# Reading a nanobody's interface with a RelE/StbE-family toxin

The target is a type II toxin-antitoxin system mRNA interferase toxin of the RelE/StbE family, from Candidatus Uhrbacteria; the chain shown may be one domain of it. The binder is a nanobody, and both chains are numbered sequentially.

Target sequence: MYVIVPSKRFRRQVKQLRKADSKLLDQLNGAIETLRLGKTLPRQNNDHSLMGSMRKFRECHIAPDWLLIYRKDEKVLLLELTATGTHTKLFD

Starting nanobody sequence: QVQLVESGGGVVQPGRSLRLSCAASGSISSFGTMGWYRQAPGKQRELVASITSRGRYTNYADSVKGRFTISRDNSKNTMYLQMNSLKPEDTAVYYCYAARGADFWEEPDESYDYWGQGTQVTVSS

Predicted structure:
Amino acid sequence: MYVIVPSKRFRRQVKQLRKADSKLLDQLNGAIETLRLGKTLPRQNNDHSLMGSMRKFRECHIAPDWLLIYRKDEKVLLLELTATGTHTKLFD
Amino acid sequence: QVQLVESGGGVVQPGRSLRLSCAASGSISSFGTMGWYRQAPGKQRELVASITSRGRYTNYADSVKGRFTISRDNSKNTMYLQMNSLKPEDTAVYYCYAARGADFWEEPDESYDYWGQGTQVTVSS
Repeated sequence: MYVIVPSKRFRRQVKQLRKADSKLLDQLNGAIETLRLGKTLPRQNNDHSLMGSMRKFRECHIAPDWLLIYRKDEKVLLLELTATGTHTKLFD
Repeated sequence: QVQLVESGGGVVQPGRSLRLSCAASGSISSFGTMGWYRQAPGKQRELVASITSRGRYTNYADSVKGRFTISRDNSKNTMYLQMNSLKPEDTAVYYCYAARGADFWEEPDESYDYWGQGTQVTVSS
């Protein structure tokens, strides 16, 4: 449904994730599939908008301390995958 | 080039079961997600079920939860959909699909999905 547009940052971070935790990568792929289909993520993913200048982006929890940062453009059906990682790596 | 071929469709009575298979012509190791869509006449294509590479994350349409089970056997390059308690509203062409895992995406505009040609499932008395 949505066209996937991964950033360079996201692609690099996913390859690091594959080396560190293949089970978490599996969960990430499942979440991306859900978002690509235009479906709502389960409550456990705690999907919400970011604040301030980043309010057009969303964050969701693939695991308690592993995030996916993304943006949807519903007019042109684009799903931009911005970044993935721990809260510390993404915001510090 | 990976090709996906569905099988197992047919005509069955309501309440019966069918098992669909999707065989890949090559390795499915780069696919992070595989699944099934269906399309009834005059309707949009809709997700039925999807499953991740390790099989630990699944999605189901609300209309099939509890009745359908998706599975995959990576050693056989095959994905399955067990369809129990079939209803007339399950009548559709069922397509298998496969999507590359995020760790295999090299270009932003690269084709993400591979699709089979479909198999007809008809639930009628």

Every verdict on binding here comes from a predicted interface score, and the structures are modelled too; nothing has been measured.

The site lies mostly on the target's helices. It mixes basic residues (K15, R18, K23, R36), acidic ones (D26, E33) and a greasy patch built from I4, P6, F10 and V14. In the starting model, the nanobody's CDR2 gathers around D26, with R54 hydrogen-bonding to it through its backbone. In CDR3, A102 and W105 cover the greasy patch, while D103 forms a salt bridge with R18. T33 in CDR1 rests against E33.

Each step below tests substitutions on the parent sequence, meaning the best design so far.

## 1. Residues 55 and 57 in CDR2

What happens when two lightly engaged CDR2 residues change together, G55->A and Y57->L? In the parent sequence, G55 only grazes the target's D26, and Y57 makes slight contact with D26 and G30.

The pair scores below the parent sequence, which stays in place. The model offers no reliable pose for the variant, so its contacts can't be read. Leucine gives up tyrosine's aromatic ring and hydroxyl, a possible cost, but the pair doesn't show which change matters.

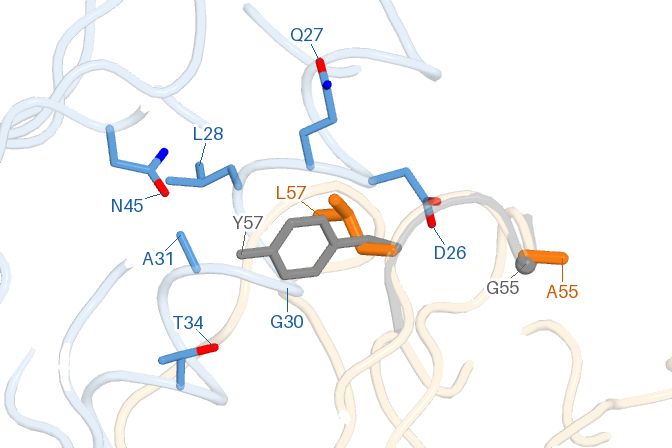
Y57->L and G55->A laid onto the earlier design's pose, with the old side chains gray, the new ones orange and target residues including D26, Q27 and G30 blue. Each close-up shows one of several predicted models, with close polar atoms joined by dashes; a bond that most other predictions lack is treated as absent in the text.

## 2. Residue 33 in CDR1 and residue 104 in CDR3

Does a greasier side chain suit CDR1? T33->V is tried with F104->W. T33 sits against the target's E33, and F104 has only a fleeting contact with R18.

The double substitution outperforms the parent sequence in silico, and both changes are carried forward. V33 now lies against N29 as well as E33, while W104 has no steady contact. Elsewhere, Y97 moves its hydrogen bond from E33 to R36. Valine's extra nonpolar surface may help, though F104->W could share the credit.

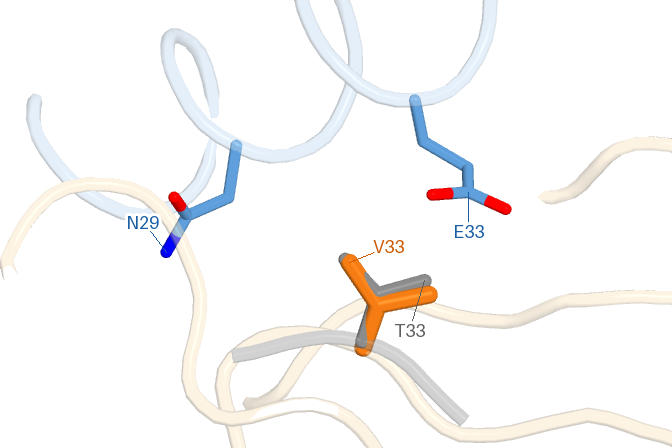
T33->V beside target residues N29 and E33.

## 3. Residue 54 in CDR2 and residue 101 in CDR3

Can an aromatic ring replace an arginine? R54->F comes with G101->E. R54 lies against K23 and D26 and hydrogen-bonds to D26 through its backbone; G101 lightly meets N29.

By the score, this variant is far inferior to the parent sequence, which is kept. No dependable pose comes with it. Phenylalanine lacks the positive charge that arginine brings near D26, a likely cost, but the glutamate may contribute too.

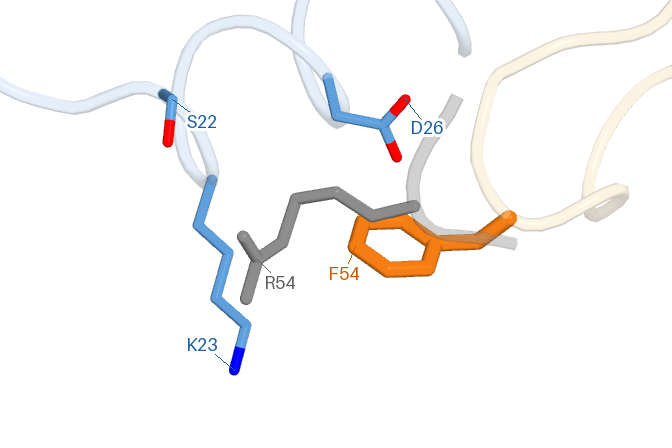
R54->F near target residues S22, K23 and D26.

## 4. Residues 54 and 57 in CDR2

What if position 54 loses its side chain altogether? R54->G is paired with Y57->I. R54 has the K23 and D26 contacts just described, and Y57 rests on G30.

The pair is predicted to diminish binding by a large margin, so the parent sequence stands. The variant's placement is too uncertain to interpret. Glycine has no side chain to cover K23 or D26, and isoleucine has no ring; either loss could weigh here.

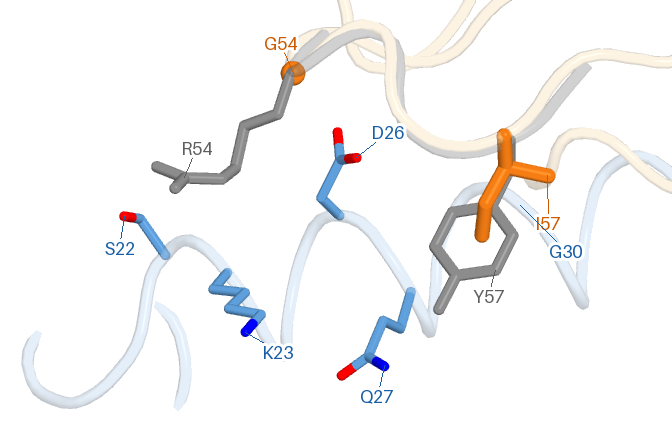
Y57->I and R54->G laid onto the earlier design's pose, near target residues K23, D26 and G30.

## 5. Residues 32 and 33 in CDR1

Is there room for more bulk in CDR1? G32->Q and V33->I both add some. G32 brushes D26 and N29, while V33 lies against N29 and E33.

The variant scores below the parent sequence and isn't adopted. Its contacts can't be trusted, but crowding is a reasonable inference, since both side chains are larger than those they replace.

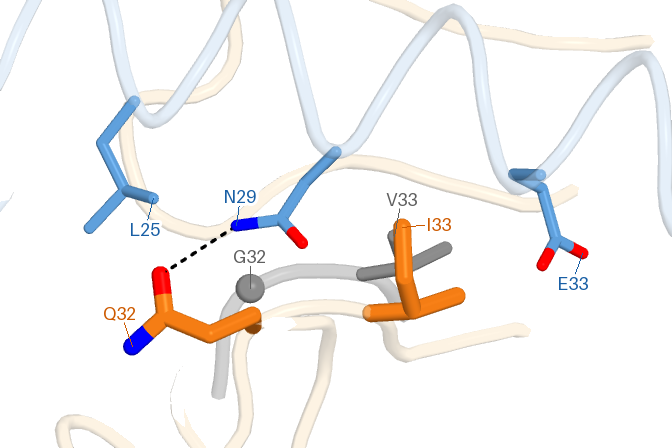
V33->I and G32->Q near target residues L25, N29 and E33.

## 6. Residues 56 and 57 in CDR2

Does it matter which basic residue sits at position 56? R56->K is tested with Y57->H. R56 lies along K23 despite their like charges, and Y57 sits on G30.

This version falls far below the parent sequence, which remains. No pose is firm enough to explain the drop. Lysine keeps the positive charge beside K23, so that tension isn't relieved, and histidine offers a smaller ring than tyrosine.

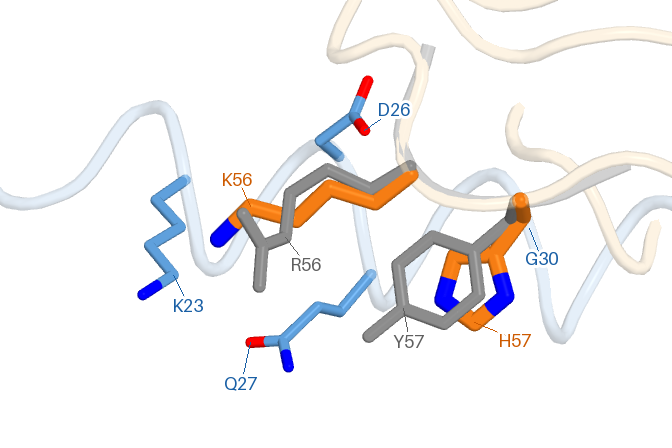
Y57->H and R56->K laid onto the earlier design's pose, near target residues K23, D26 and G30.

## 7. Residue 33 in CDR1 and residue 101 in CDR3

How do two alanines fare, V33->A and G101->A? V33 covers part of N29 and E33, and G101 just reaches N29.

In silico, the pair underperforms the parent sequence badly, and neither change is kept. The model doesn't settle on a pose. Alanine offers less nonpolar surface than valine, which may explain part of the loss; the effect of the added methyl at 101 can't be separated.

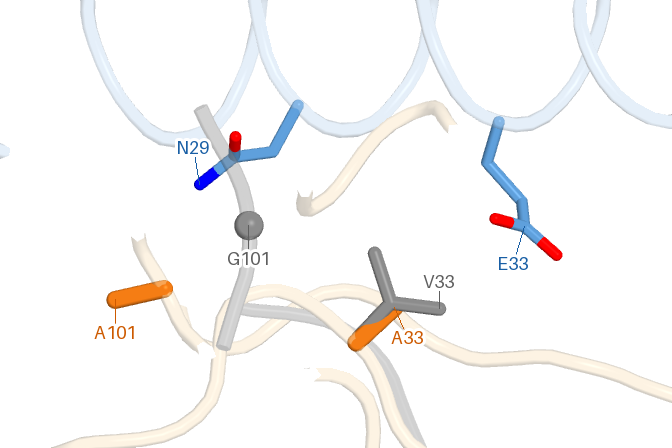
V33->A and G101->A laid onto the earlier design's pose, near target residues N29 and E33.

## 8. Residue 57 in CDR2 and residue 102 in CDR3

What do a lysine and a proline do here? The substitutions are Y57->K and A102->P. Y57 rests on G30. A102 nestles against F10, V14 and L28, and its backbone hydrogen-bonds to N29.

Predicted binding drops sharply, leaving the parent sequence unchanged. The variant's contacts are unresolved. Lysine swaps an aromatic ring for a flexible charged chain, one plausible cost, while proline's effect remains mixed in with it.

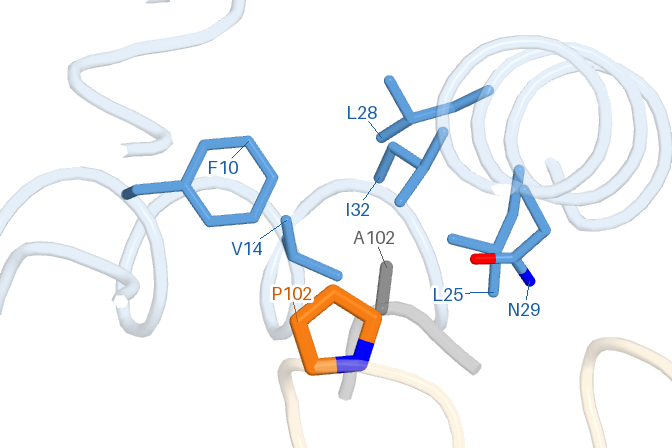
A102->P near target residues F10, V14, L28 and N29.

## 9. Residues 52 and 54 in CDR2

Can the arginine move two positions along the loop? T52->R and R54->Y test such an arrangement. T52 hydrogen-bonds to D26 and sits against it; R54 spans K23 and D26.

The answer by the score is far inferior, and the parent sequence is retained. No trustworthy pose emerges. Arginine is much larger than threonine, so crowding at 52 is possible, but so is a penalty for losing R54.

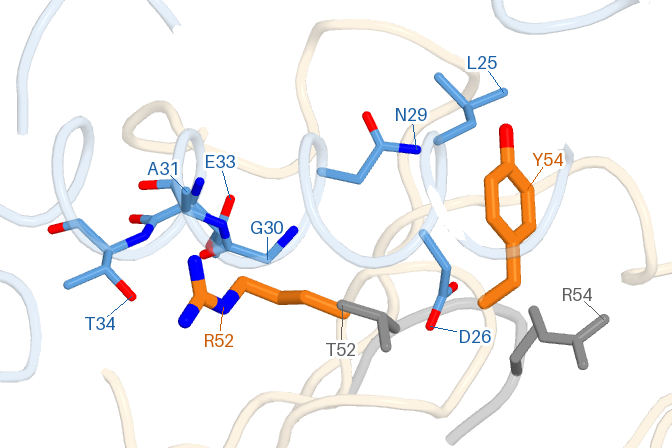
R54->Y and T52->R laid onto the earlier design's pose, near target residues D26, N29 and E33.

## 10. Residues 55 and 57 in CDR2

How does an acidic residue fit near the target's D26? G55->D is joined by Y57->M. G55 has only a light contact with D26, and Y57 lies on G30.

The variant scores far below the parent sequence and goes no further. Its pose is unreliable, but an aspartate close to D26 would probably bring repulsion between like charges. Methionine also removes the ring at 57.

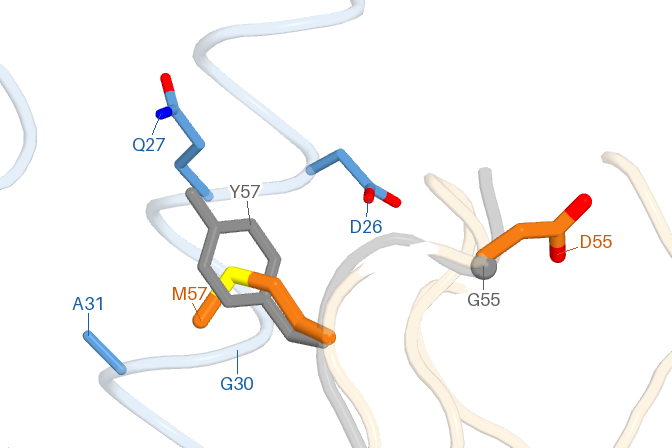
Y57->M and G55->D laid onto the earlier design's pose, near target residues D26, Q27 and G30.

## 11. Residue 33 in CDR1 and residue 54 in CDR2

And an acidic residue in CDR1? V33->E is combined with R54->H. The binder's V33 lies against the target's N29 and E33; R54 contacts K23 and D26.

Together they are predicted to diminish binding greatly, so the parent sequence holds. The model gives no clear picture of the new contacts. A binder glutamate facing the target's own E33 likely suffers charge repulsion, though R54->H may add to the loss.

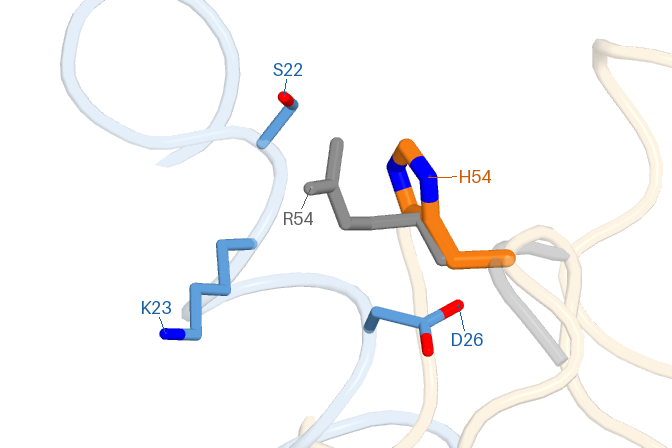
R54->H laid onto the earlier design's pose, near target residues S22, K23 and D26.

## 12. Residue 53 in CDR2 and residue 97 in CDR3

What do two modest changes do, S53->N and Y97->F? The backbone of S53 hydrogen-bonds to D26, and Y97 hydrogen-bonds to R36.

The pair is inferior to the parent sequence by the score and isn't carried forward. Phenylalanine lacks tyrosine's hydroxyl and asparagine is bulkier than serine, but without a firm pose, the contacts don't settle the cause.

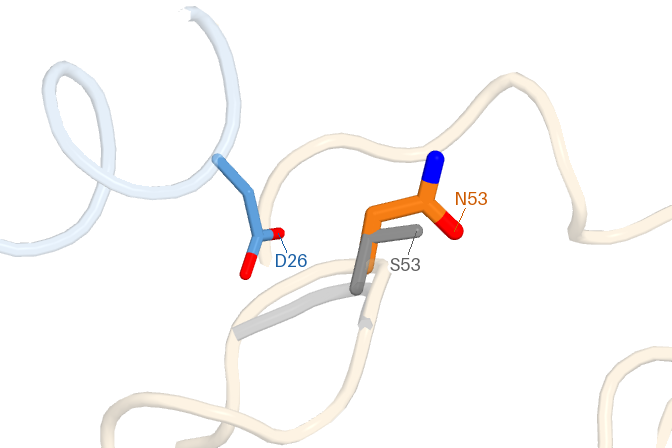
S53->N near target residue D26.

## 13. Residues 97 and 101 in CDR3

Can CDR3 make use of an aspartate at position 101? G101->D is tried with Y97->Q. G101 merely skims N29, while Y97 has its hydrogen bond to R36.

This variant scores above the parent sequence, and both substitutions are carried forward. D101 forms a salt bridge with R18 and hydrogen-bonds to N29. Q97 has no steady contact, so the R36 bond is gone, while S50 gains a hydrogen bond to E33. The opposite charges of D101 and R18 offer a likely reason, though Y97->Q isn't tested apart.

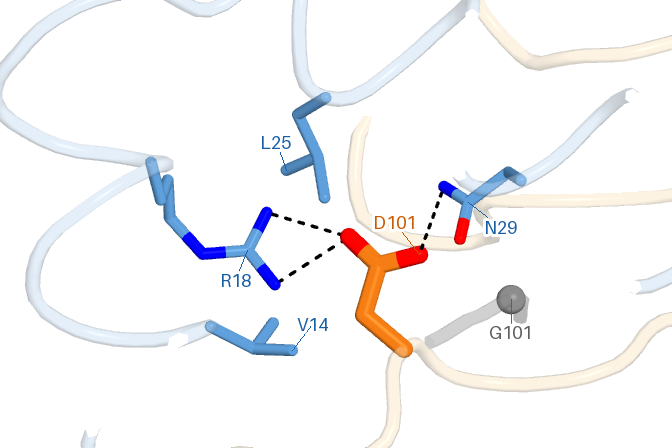
G101->D near target residues V14, R18 and N29.

## 14. Residues 103 and 106 in CDR3

With D101 in place, is the aspartate at 103 still useful? D103->V is paired with E106->D. D103 forms a salt bridge with R18 and lies against V14 and K15; E106 has a marginal contact with R11.

The change underperforms the parent sequence in silico and is dropped. V103 keeps only the V14 contact, and D106 has none that lasts. S53 gains a hydrogen bond to D26, but losing a negative charge beside R18 is the probable cost.

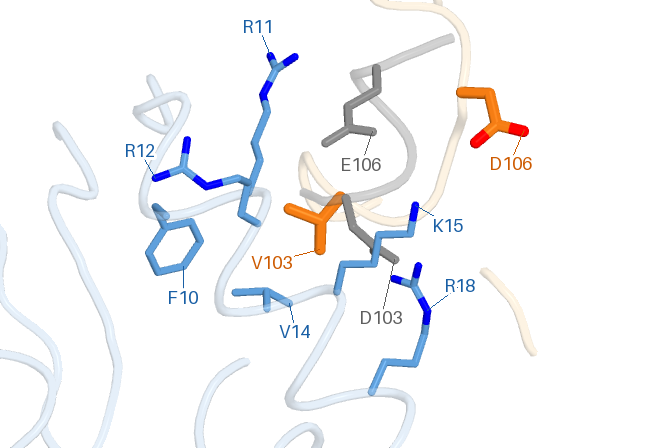
D103->V and E106->D near target residues V14, K15 and R18.

## 15. Residues 54 and 57 in CDR2

Could larger nonpolar surfaces serve CDR2? R54->L meets Y57->W. R54 hydrogen-bonds to S22 and covers K23 and D26; Y57 touches D26, Q27 and G30, with a hydrogen bond to Q27.

The variant scores level with the parent sequence, so nothing changes. L54 keeps its K23 and D26 contacts and its backbone bond to D26 but loses the one to S22. W57 spreads over Q27, G30, A31, L41 and P42 and hydrogen-bonds to T34. Tryptophan's broad ring may offset what the arginine gave.

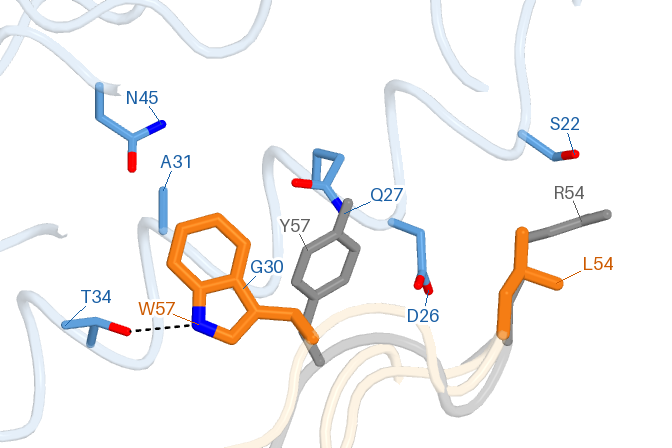
Y57->W and R54->L near target residues S22, D26, Q27, G30 and T34.

## 16. Residues 99 and 102 in CDR3

Would a bigger side chain fill the greasy patch better? A102->I is tried with A99->S. A102 lies against P6 and F10, and A99 has no steady contact.

The pair scores far below the parent sequence and is set aside, even though it adds contacts: I102 reaches I4, P6, F10, V14 and L81, and S99 hydrogen-bonds to R36. W105 loses its hold on I4, so isoleucine's bulk may be disturbing its neighbor.

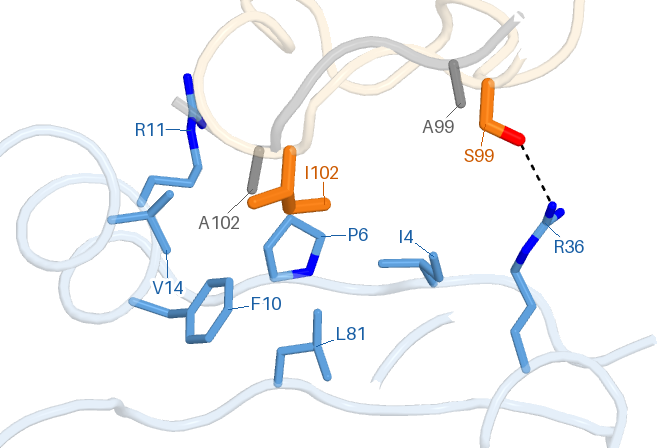
A102->I and A99->S near target residues I4, P6, F10, V14 and R36.

## 17. Residue 56 in CDR2 and residue 102 in CDR3

What about a smaller step up in size? A102->V comes with R56->T. A102 sits on P6 and F10, while R56 has a faint contact with D26.

The result is inferior to the parent sequence by the score, and it isn't adopted. T56 hydrogen-bonds to D26 and Q27 through both side chain and backbone, and V102 meets F10, V14 and I32. However, S50 loses its contacts with E33. Extra bulk at 102 is again a possible cause, though the pair leaves this open.

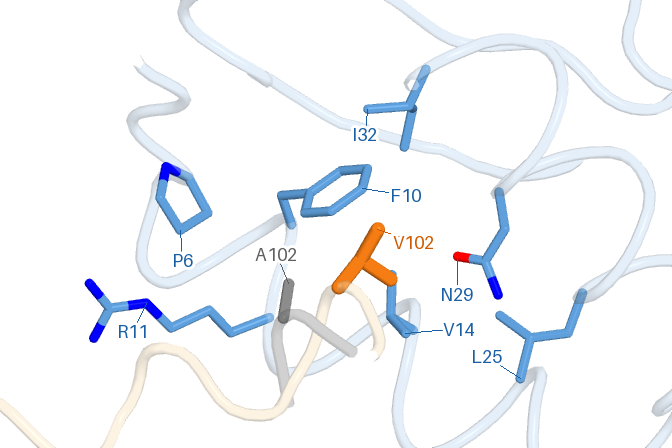
A102->V near target residues P6, F10, V14 and I32.

## 18. Residue 57 in CDR2 and residue 112 in CDR3

Can a long basic chain stand in for the tyrosine near D26? Y57->R is tested with Y112->T. Y57 contacts D26, Q27 and G30, and Y112 has a weak contact with I4.

Predicted binding falls steeply, and the parent sequence stays. The new pose can't be relied on. Both substitutions remove an aromatic ring, which may be the common cost.

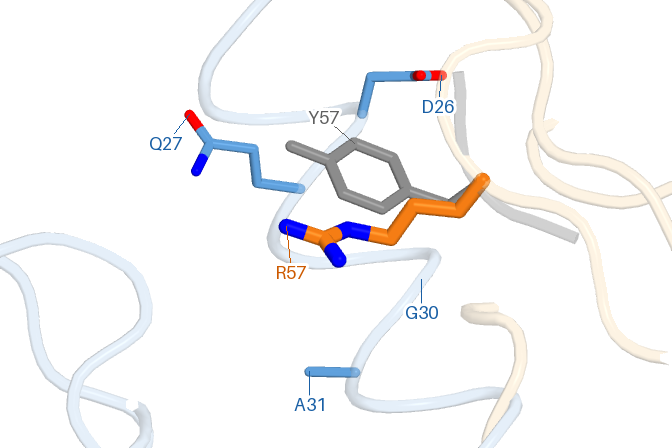
Y57->R laid onto the earlier design's pose, near target residues D26, Q27 and G30.

## 19. Residue 56 in CDR2 and residue 107 in CDR3

What does a small polar residue do at position 56? R56->S is joined by E107->G. R56 barely reaches D26, and E107 has no steady contact.

The variant is predicted to boost binding over the parent sequence, and both changes are carried forward. S56 hydrogen-bonds to D26 through its side chain and backbone, and G55 adds a backbone bond. Y57 gives up its contacts with D26 and Q27. Serine's small size and polarity probably suit this spot, but E107->G may also contribute.

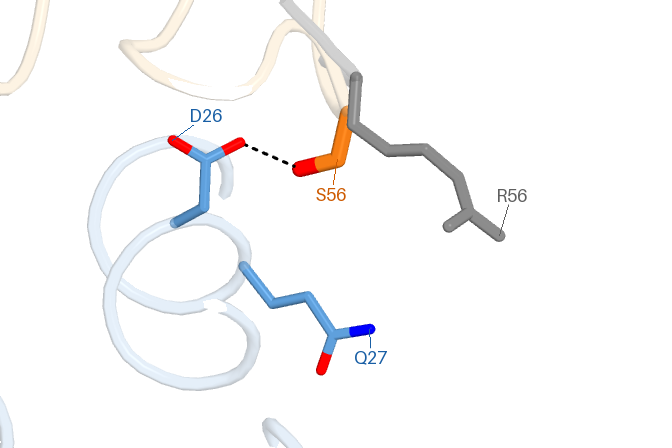
R56->S near target residues D26 and Q27.

## The best design

The last parent sequence is the overall best, scoring far above the start. It carries T33->V, R56->S, Y97->Q, G101->D, F104->W and E107->G.

Final nanobody sequence: QVQLVESGGGVVQPGRSLRLSCAASGSISSFGVMGWYRQAPGKQRELVASITSRGSYTNYADSVKGRFTISRDNSKNTMYLQMNSLKPEDTAVYYCQAARDADWWEGPDESYDYWGQGTQVTVSS

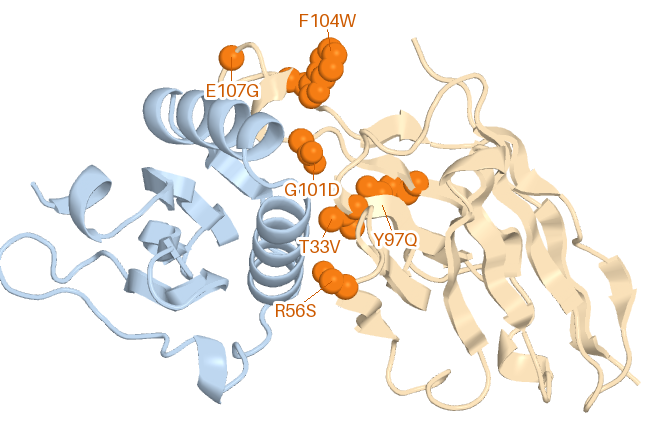
The whole final complex, with the target pale blue, the binder pale orange and the side chains that differ from the start shown as orange spheres.

## What this target wants from a binder

The predictions favor a CDR2 that surrounds the target's D26 with small polar residues and backbone hydrogen bonds. T52, S53, G55 and S56 do this in the final model. Replacements tried at 52, 53 and 55 all score lower, though always in pairs. At 56, serine appears in a winning pair, while lysine and threonine appear in losing ones.

Position 54 favors arginine, which reaches S22, K23 and D26. Phenylalanine, glycine, tyrosine and histidine all come with large losses; leucine holds level only alongside W57. Position 57 favors a large aromatic: tyrosine, or tryptophan in that same pair. Every other residue tried there scores lower.

In CDR1, position 33 seems to want a mid-sized nonpolar side chain. Valine does well beside N29 and E33, while alanine, isoleucine and glutamate appear in losing pairs.

In CDR3, the basic R18 favors aspartate at both 101 and 103. Charge alone isn't enough, since glutamate at 101 appears in a variant that scores far lower. Position 102 favors alanine against P6 and F10; proline, valine and isoleucine all fare worse in their pairs. W105 covers I4 and P6 in the final model, but it is never varied, so its importance is only inferred.

What to avoid follows from this: acidic side chains facing D26 or E33, extra bulk at 102, and the loss of the ring at 57. Because most substitutions are tested in pairs, each of these preferences is best checked one change at a time.